Biochemist: The target is a PIN domain-containing protein from Candidatus Lokiarchaeota, possibly just one domain of it, and the binder is a 63-residue minibinder.

Target: MIHLVIDTNIIYSAIYNKNGIERQLLNCIIDNDEIQLFAPVIFWDEILRNLSKKLNFQEETVNSILSQFDIIEISPKQYETKIVEARSLIFHENDIPFVACALFLNAPIWSGNETHFKALDKSKKVIWFNSKRLNDFLKKATSIN

Starting binder: MTAEQRAQLAAVREDFRSRRPTDASIRLQKRLRRELRRQGFGAAFREGHVHVYDRSGRVYAVV

Modelled complex:
């Protein structure tokens, strides 16, 4: 099974462009029993805050949107032992829970934020995929199976 | 939601609470979510529970 940590900007891209690659990938993933999305708890907090402020969405609307994408929360108790290592791998404090979650799961991170996550390519301890890289990876992985 | 679906969600919840999710539990929750989606519900594992939402995003059940 492929485990994948999802960043908040993927949700924003999928909302802004209904025909975009992020929306297409999300729809494929929810129908595939061999691919599972994960996120730390801060993922939901950031999305609720951003969508309520920028789009005036109610909490119920955000819940409805996110419940369709089949994302499993990883709690701080599960990834806490990975926080020190995660802090050593990236520059931005808000990314630490996502990297710690990825270390805990031994999973790649899916994000469009190249500035924040490109540094992971050098250490190879956590794989970073943008949407193009993820799409190419899943095409090869699912055609083998 | 059927009593069987609720019991299966509770089993998935217990697996997810205390350890790394197993592939078997992940596959079970994906099938259960598809069944719920066909019935007009969304589902999310959050805060140590499975939250089941109706189409408007209001809480229908917590497991």
């Amino acid at each position: 099974m492929i485990h994948l940590v999802i960043d908040t900007n993927i949700i924003y891209s999928a909302i802004y462009n209904k025909n975009g690659i992020e929306r297409q990938l999300l729809n494929c993933i929810i129908d595939n029993d061999e691919i599972q999305l994960f996120a730390p708890v801060i993922f939901w907090d950031e999305i609720l805050r951003n969508l309520s402020k920028k789009l005036n969405f109610q909490e119920e609307t955000v819940n409805s949107i996110l419940s369709q994408f089949d994302i499993i929360e990883i709690s701080p108790k599960q990834y806490e032992t990975k926080i020190v290592e995660a802090r050593s791998l990236i520059f931005h404090e808000n990314d630490i829970p996502f990297v710690a979650c990825a270390l805990f799961l031994n999973a790649p991170i899916w994000s469009g934020n190249e500035t924040h996550f490109k540094a992971l390519d050098k250490s190879k301890k956590v794989i970073w995929f943008n949407s193009k890289r993820l799409n190419d990876f899943l095409k090869k992985a699912t055609s083998i199976n | 939601m059927t009593a069987e679906q609720r019991a299966q969600l509770a089993a998935v919840r217990e697996d997810f609470r205390s350890r790394r999710p197993t592939d078997a539990s992940i596959r079970l929750q994906k099938r259960l979510r598809r069944e719920l989606r066909r019935q007009g519900f969304g589902a999310a594992f959050r805060e140590g529970h499975v939250h089941v939402y109706d189409r408007s995003g209001r809480v229908y059940a917590v497991v």

Where does the binder sit?

Structural biologist: Along the target strand carrying Ile72 and Glu73, and over neighbouring helices and loops. The site mixes nonpolar side chains, such as Trp44, with acidic ones, such as Asp33 and Asp70. All structures and binding effects here come from computation, not measurement.

Biochemist: Call the best binder so far the template. Would swapping it for the first trial's variant, with leucine in place of Glu47 and phenylalanine in place of Tyr53, improve our hit?

Structural biologist: Yes, a predicted improvement, and it becomes the template. Binder loop position 47 sheds its charge but keeps its backbone hydrogen bond to target Glu73. On the binder's second strand, Phe53 still meets target Asn63 and Ser67 and adds Trp44. Either replacement could be responsible.

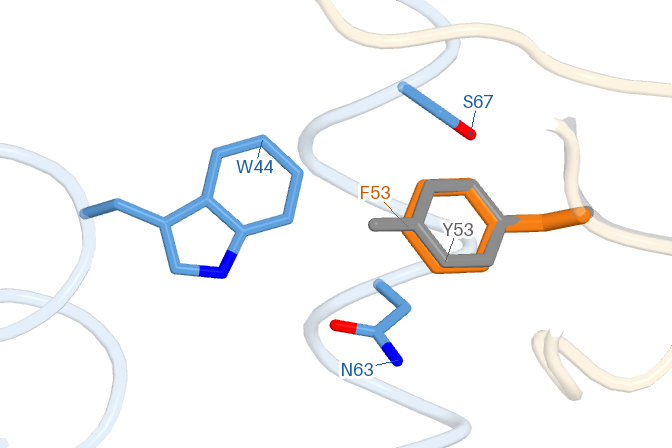
Phenylalanine (orange) in place of Tyr53 (gray), with target Trp44, Asn63 and Ser67 (blue). Dashes in these pictures mark polar contacts in a single prediction; the text follows the consensus of the predictions, so the two can differ.

Biochemist: Which is predicted to bind more tightly, the template or a variant with tyrosines in place of Arg20 and Leu47?

Structural biologist: The predictions favour the template, so it stays. In the binder's loops, Tyr20 adds contact with target Phe104 and a hydrogen bond to the Leu105 backbone, while Tyr47 reaches target Val41 and Asp45. However, the binder's Pro21 leaves target Ile74 and its Phe53 leaves target Trp44, which may outweigh those gains.

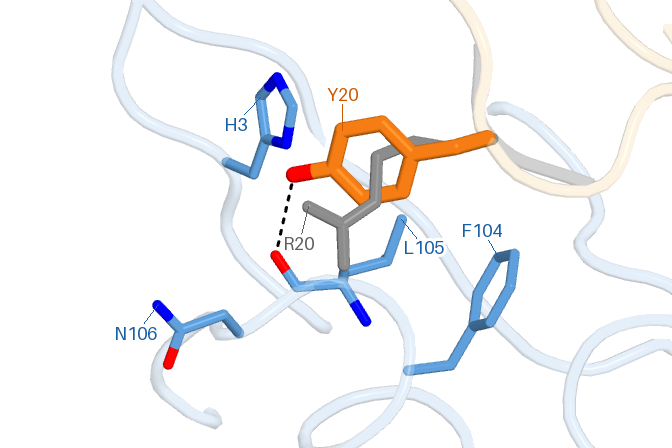
Tyrosine in place of Arg20, with target Phe104 and Leu105.

Biochemist: What do asparagine in place of Arg46 and leucine in place of Phe53 do to the interaction?

Structural biologist: They loosen it greatly in the model and are dropped. Arg46, on the binder's first strand, lies against target Trp44 and pairs with Asp45, whereas asparagine hardly reaches the target. Leu53 keeps only target Asn63. Uncovering the tryptophan's broad ring is a plausible cost.

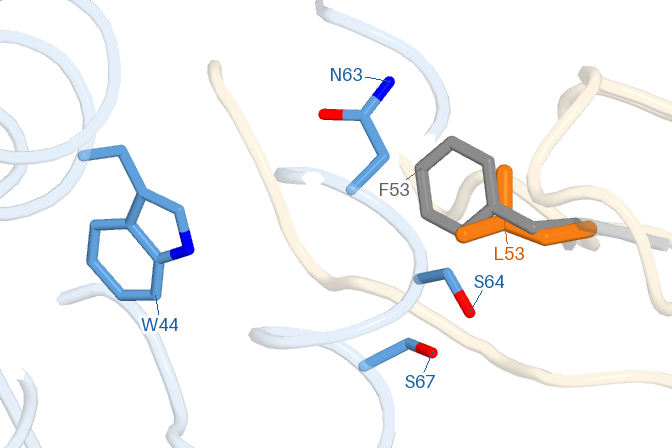
Leucine in place of Phe53, with target Trp44, Asn63 and Ser67.

Biochemist: Do glutamine in place of Arg33 and valine in place of Phe53 compromise recognition?

Structural biologist: Yes, predicted recognition suffers badly, and the template stands. On the binder's second helix, glutamine hydrogen-bonds to target Asp70 but lacks arginine's salt bridge to it and its bond to the target's Ser67 backbone. The small valine loses target Trp44. Both losses may matter.

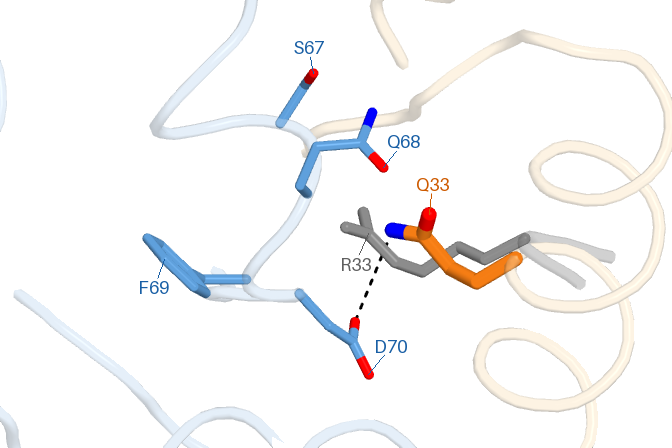
Glutamine in place of Arg33, with target Ser67 and Asp70.

Biochemist: Are tyrosines in place of Arg17 and Arg58 favourable for binding?

Structural biologist: They are predicted to be neutral and are not kept. Both arginines only graze the target. Tyr17, on the binder's first helix, hydrogen-bonds to target Glu73, and Tyr58, in a loop, to target Glu60. Binder Phe45 loses its backbone pairing with Glu73, perhaps cancelling the benefit.

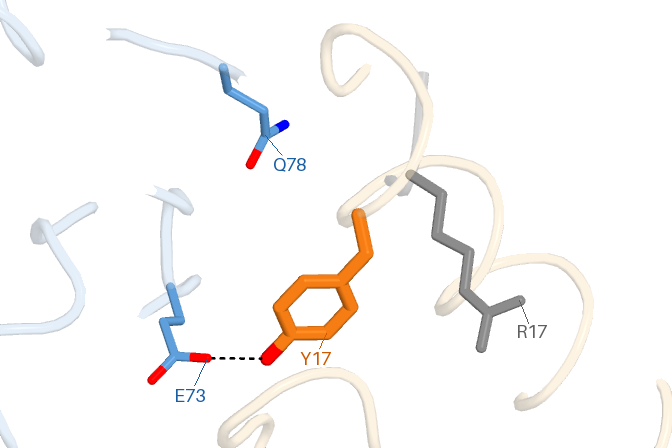
Tyrosine in place of Arg17, with target Glu73 and Gln78.

Biochemist: With threonine in place of Ile26 and valine in place of Phe53, is the binder expected to gain or lose affinity?

Structural biologist: It loses much of its predicted affinity, so neither is kept. Thr26, on the second helix, still touches target Met1 and Gln36, though with less nonpolar surface to offer. Val53 has no lasting contact, echoing the other trials that remove this ring.

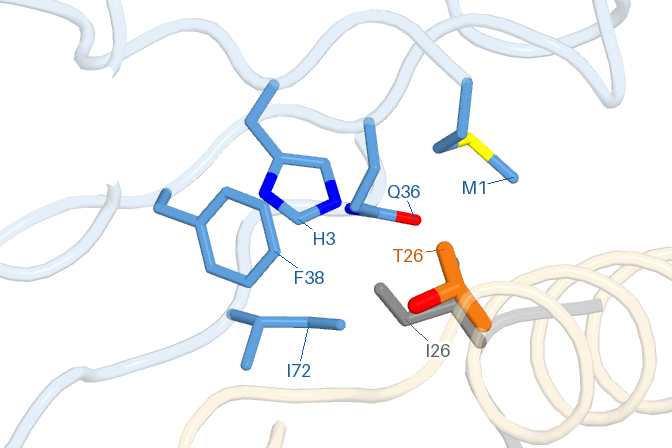
Threonine in place of Ile26, with target Met1 and Gln36.

Biochemist: Would methionine in place of Lys30 and asparagine in place of Arg58 improve on the template?

Structural biologist: No, a large predicted setback. From the second helix, Lys30 forms a salt bridge with target Asp70 and hydrogen-bonds to target Gln36 and the backbone of Asn32 and Ile35. Methionine rests nearby but makes none of these bonds. Position 58 scarcely meets the target either way, so losing lysine is the likelier cause.

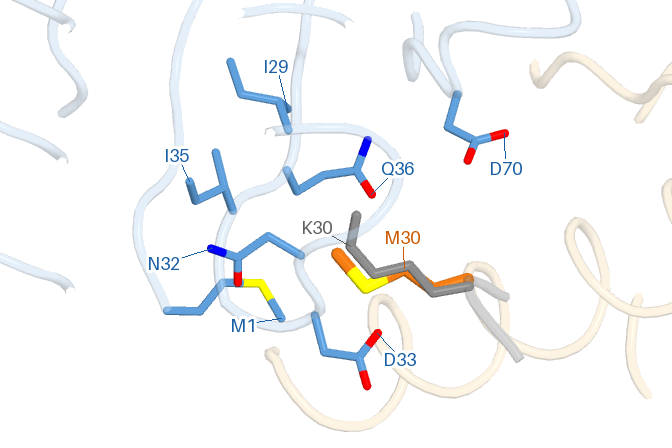
Methionine in place of Lys30, with target Asn32, Ile35, Gln36 and Asp70.

Biochemist: Compare the template with a variant carrying tyrosine in place of Arg20 and aspartate in place of Arg33. Which has the tighter predicted binding?

Structural biologist: The template, by a wide computed margin. The variant cannot be placed reliably, so its contacts are unknown. Aspartate would put a negative charge where arginine pairs with target Asp70, making repulsion a reasonable guess.

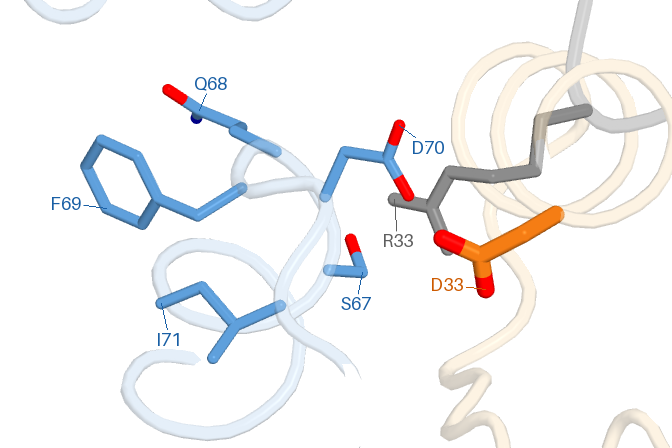
Aspartate in place of Arg33, with target Ser67 and Asp70.

Biochemist: What do leucine in place of Gly42 and tyrosine in place of Phe53 do to the interaction?

Structural biologist: They tighten it in the model, and both enter the template. Gly42, on the first strand, only brushes target Ser67, while leucine supplies a side chain that rests on target Gln68. Tyr53 retains target Trp44, Asn63 and Ser67, suggesting that either aromatic ring fits. The trial doesn't separate their contributions.

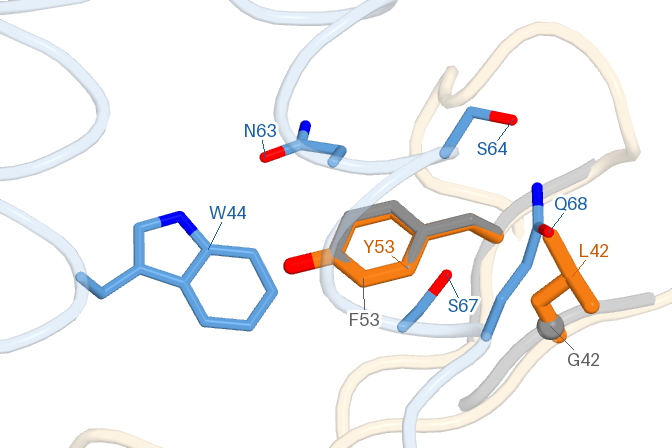
Tyrosine in place of Phe53 and leucine in place of Gly42, with target Trp44, Ser67 and Gln68.

Biochemist: Do methionine in place of Arg46 and glutamate in place of Leu47 compromise recognition?

Structural biologist: Yes, predicted recognition is compromised, and both are discarded. Met46 keeps target Trp44 but loses Glu73, and binder Phe45 loses its backbone pairing there. Glu47 keeps its own backbone bond. Removing a positive charge and adding a negative one near target Glu73 probably suits this acidic patch poorly.

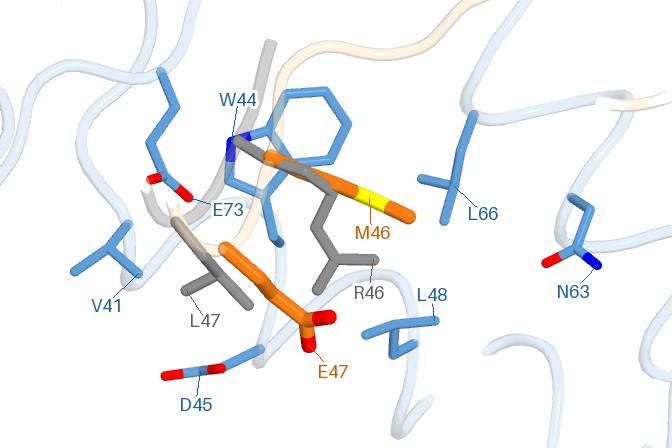
Methionine in place of Arg46 and glutamate in place of Leu47, with target Trp44, Asp45 and Glu73.

Biochemist: Are phenylalanine in place of Arg34 and leucine in place of Ala43 favourable?

Structural biologist: Neither favourable nor harmful, by prediction, so the template stays. Phe34, on the second helix, gives up a salt bridge to target Asp33, while first-strand position 43 still only skims target Ser67. That bridge appears dispensable.

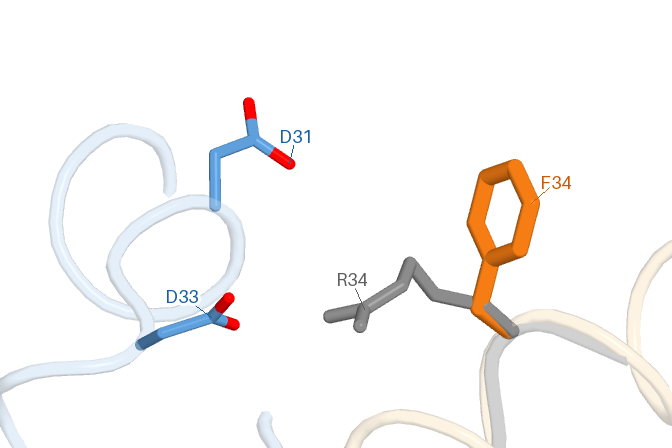
Phenylalanine in place of Arg34, with target Asp31 and Asp33.

Biochemist: Is modelled affinity gained or lost with aspartate in place of Arg34 and glutamate in place of Tyr53?

Structural biologist: Predicted affinity falls sharply, and the pair is dropped. No dependable binding arrangement emerges, so I can only infer why. Aspartate could repel target Asp33, and glutamate puts a charge where a ring lay against target Trp44.

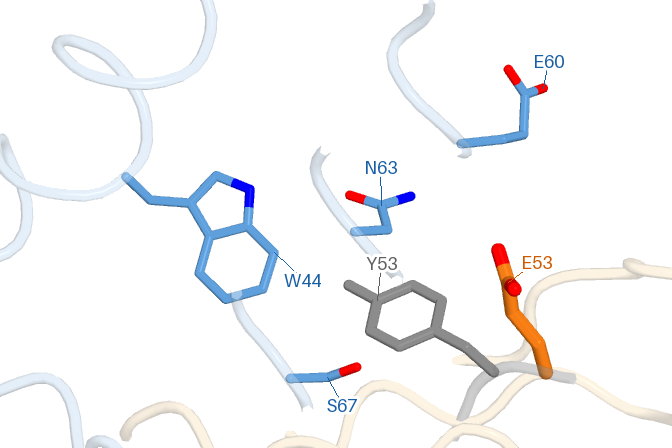
Glutamate in place of Tyr53, overlaid on the template's pose, with target Trp44, Glu60, Asn63 and Ser67.

Biochemist: Would glutamate in place of Phe16 and valine in place of Arg20 improve our hit?

Structural biologist: No, a major computed setback. Phe16, on the first helix, covers target Ile72 and makes a backbone hydrogen bond with target Gln78; glutamate holds neither. Val20 still touches target Phe104 and Leu105 but loses the bond to the latter's backbone. Trading a nonpolar ring for a charge beside isoleucine probably contributes.

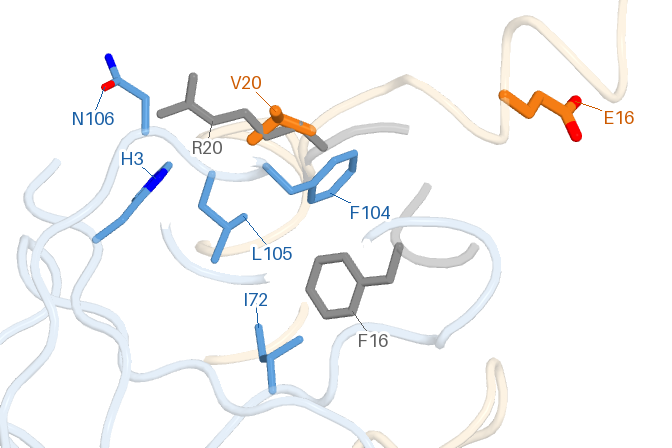
Valine in place of Arg20 and glutamate in place of Phe16, with target Ile72, Phe104 and Leu105.

Biochemist: Which is expected to bind more tightly, the template or a variant with histidine in place of Arg37 and glutamine in place of Leu42?

Structural biologist: Neither; they look equivalent in the predictions, and the template remains. His37, on the second helix, loses the salt bridge to target Asp31, while Gln42 meets target Gln68 as leucine does. Neither that bridge nor leucine specifically seems essential.

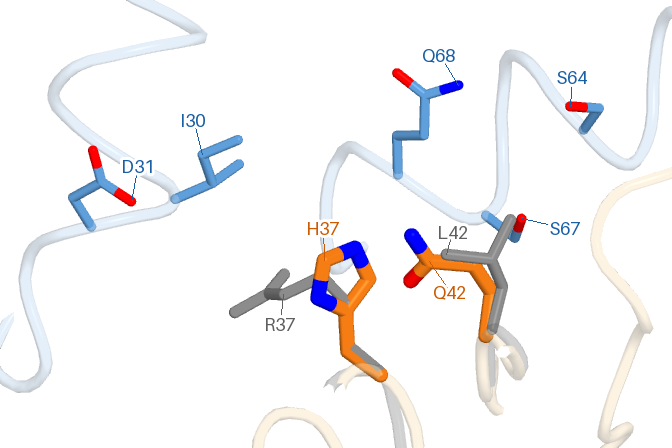
Glutamine in place of Leu42 and histidine in place of Arg37, with target Asp31 and Gln68.

Biochemist: What happens to the interaction with asparagine in place of Arg34 and arginine in place of Gly57?

Structural biologist: It is predicted to loosen greatly, so neither is kept. The variant's placement is too uncertain to read contacts. In the template, Gly57 makes a backbone hydrogen bond to target Asn63, and its loop may need glycine's small size or flexibility. Losing Arg34 is tolerated in an earlier trial, which points tentatively to position 57.

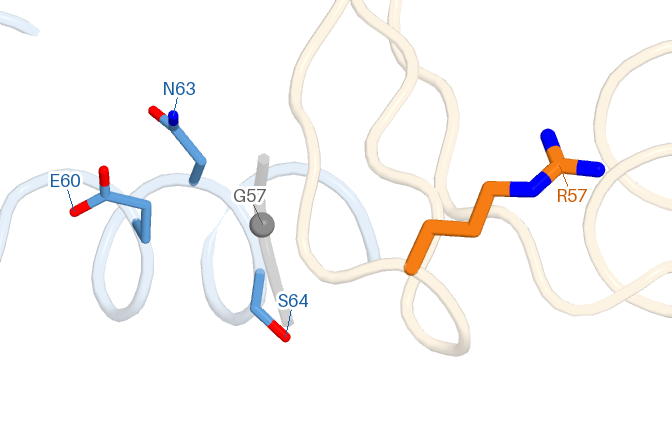
Arginine in place of Gly57, overlaid on the template's pose, with target Glu60, Asn63 and Ser64.

Biochemist: Do asparagine in place of Arg27 and tyrosine in place of Gln29 compromise recognition?

Structural biologist: No, predicted recognition improves, and both second-helix replacements join the template. Asn27 gives up a salt bridge to target Glu34 and most contact with Met1. Tyr29 trades a hydrogen bond to target Asp70 for packing against Ile72. Covering that nonpolar side chain may repay the losses, though neither replacement is tested alone.

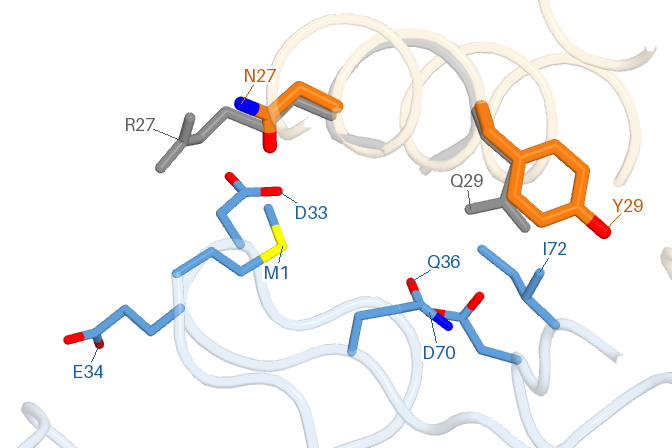
Tyrosine in place of Gln29 and asparagine in place of Arg27, with target Met1, Glu34, Asp70 and Ile72.

Biochemist: Is the binder expected to gain or lose affinity with glutamine in place of Ser18 and isoleucine in place of Tyr29?

Structural biologist: It loses predicted affinity, so the template holds. Loop position 18 has no stable contact either way. Ile29 still meets target Ile72, while binder Asp23 loses its hydrogen bond to target His3 and some packing appears elsewhere. A broad ring may fit better at 29, but the contacts don't clearly explain the result.

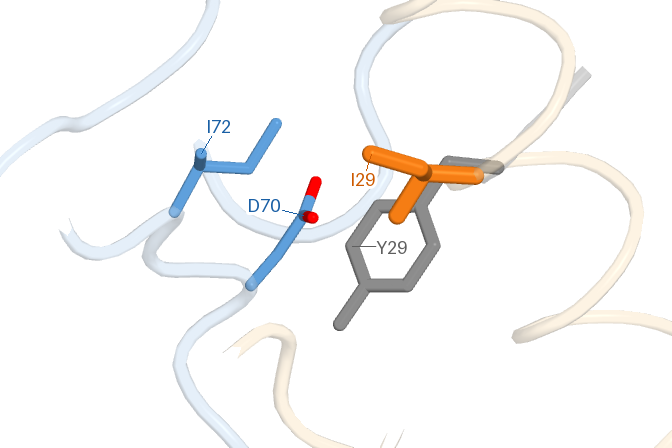
Isoleucine in place of Tyr29, with target Asp70 and Ile72.

Biochemist: Which design is best overall?

Structural biologist: The template from the sixteenth trial: MTAEQRAQLAAVREDFRSRRPTDASINLYKRLRRELRRQGFLAAFRLGHVHVYDRSGRVYAVV

It has asparagine in place of Arg27, tyrosine in place of Gln29, and leucines in place of Gly42 and Glu47, with position 53 back to tyrosine. It is predicted to bind far better than the start, and its interface is modelled with confidence.

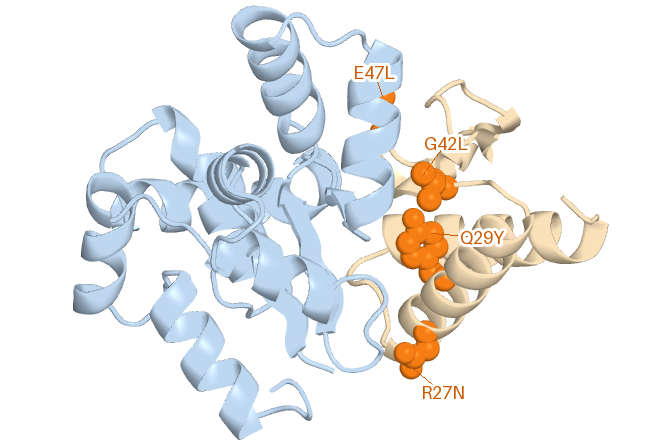
The final complex, with the target pale blue, the binder pale orange and side chains that differ from the start as orange spheres.

Biochemist: So what does this target want from a binder?

Structural biologist: The predictions favour positive side chains at binder positions 30 and 33, where lysine and arginine pair with target Asp70 and bond to nearby backbone. They favour aromatic rings at 16 and 29 over target Ile72, and tyrosine or phenylalanine at 53, joining binder Arg46 against target Trp44. Leucine suits 47, leucine or glutamine seems acceptable at 42, and Arg20 and Gly57 look worth keeping. The salt bridges from binder positions 27, 34 and 37 appear optional.

Because replacements come in pairs, each assignment is an inference. Still, the predictions argue against removing the ring at 53, neutralising 30 or 33, or placing acidic side chains against the target's acidic or nonpolar patches. They also disfavour adding contacts in the binder's loops when established packing is lost in exchange.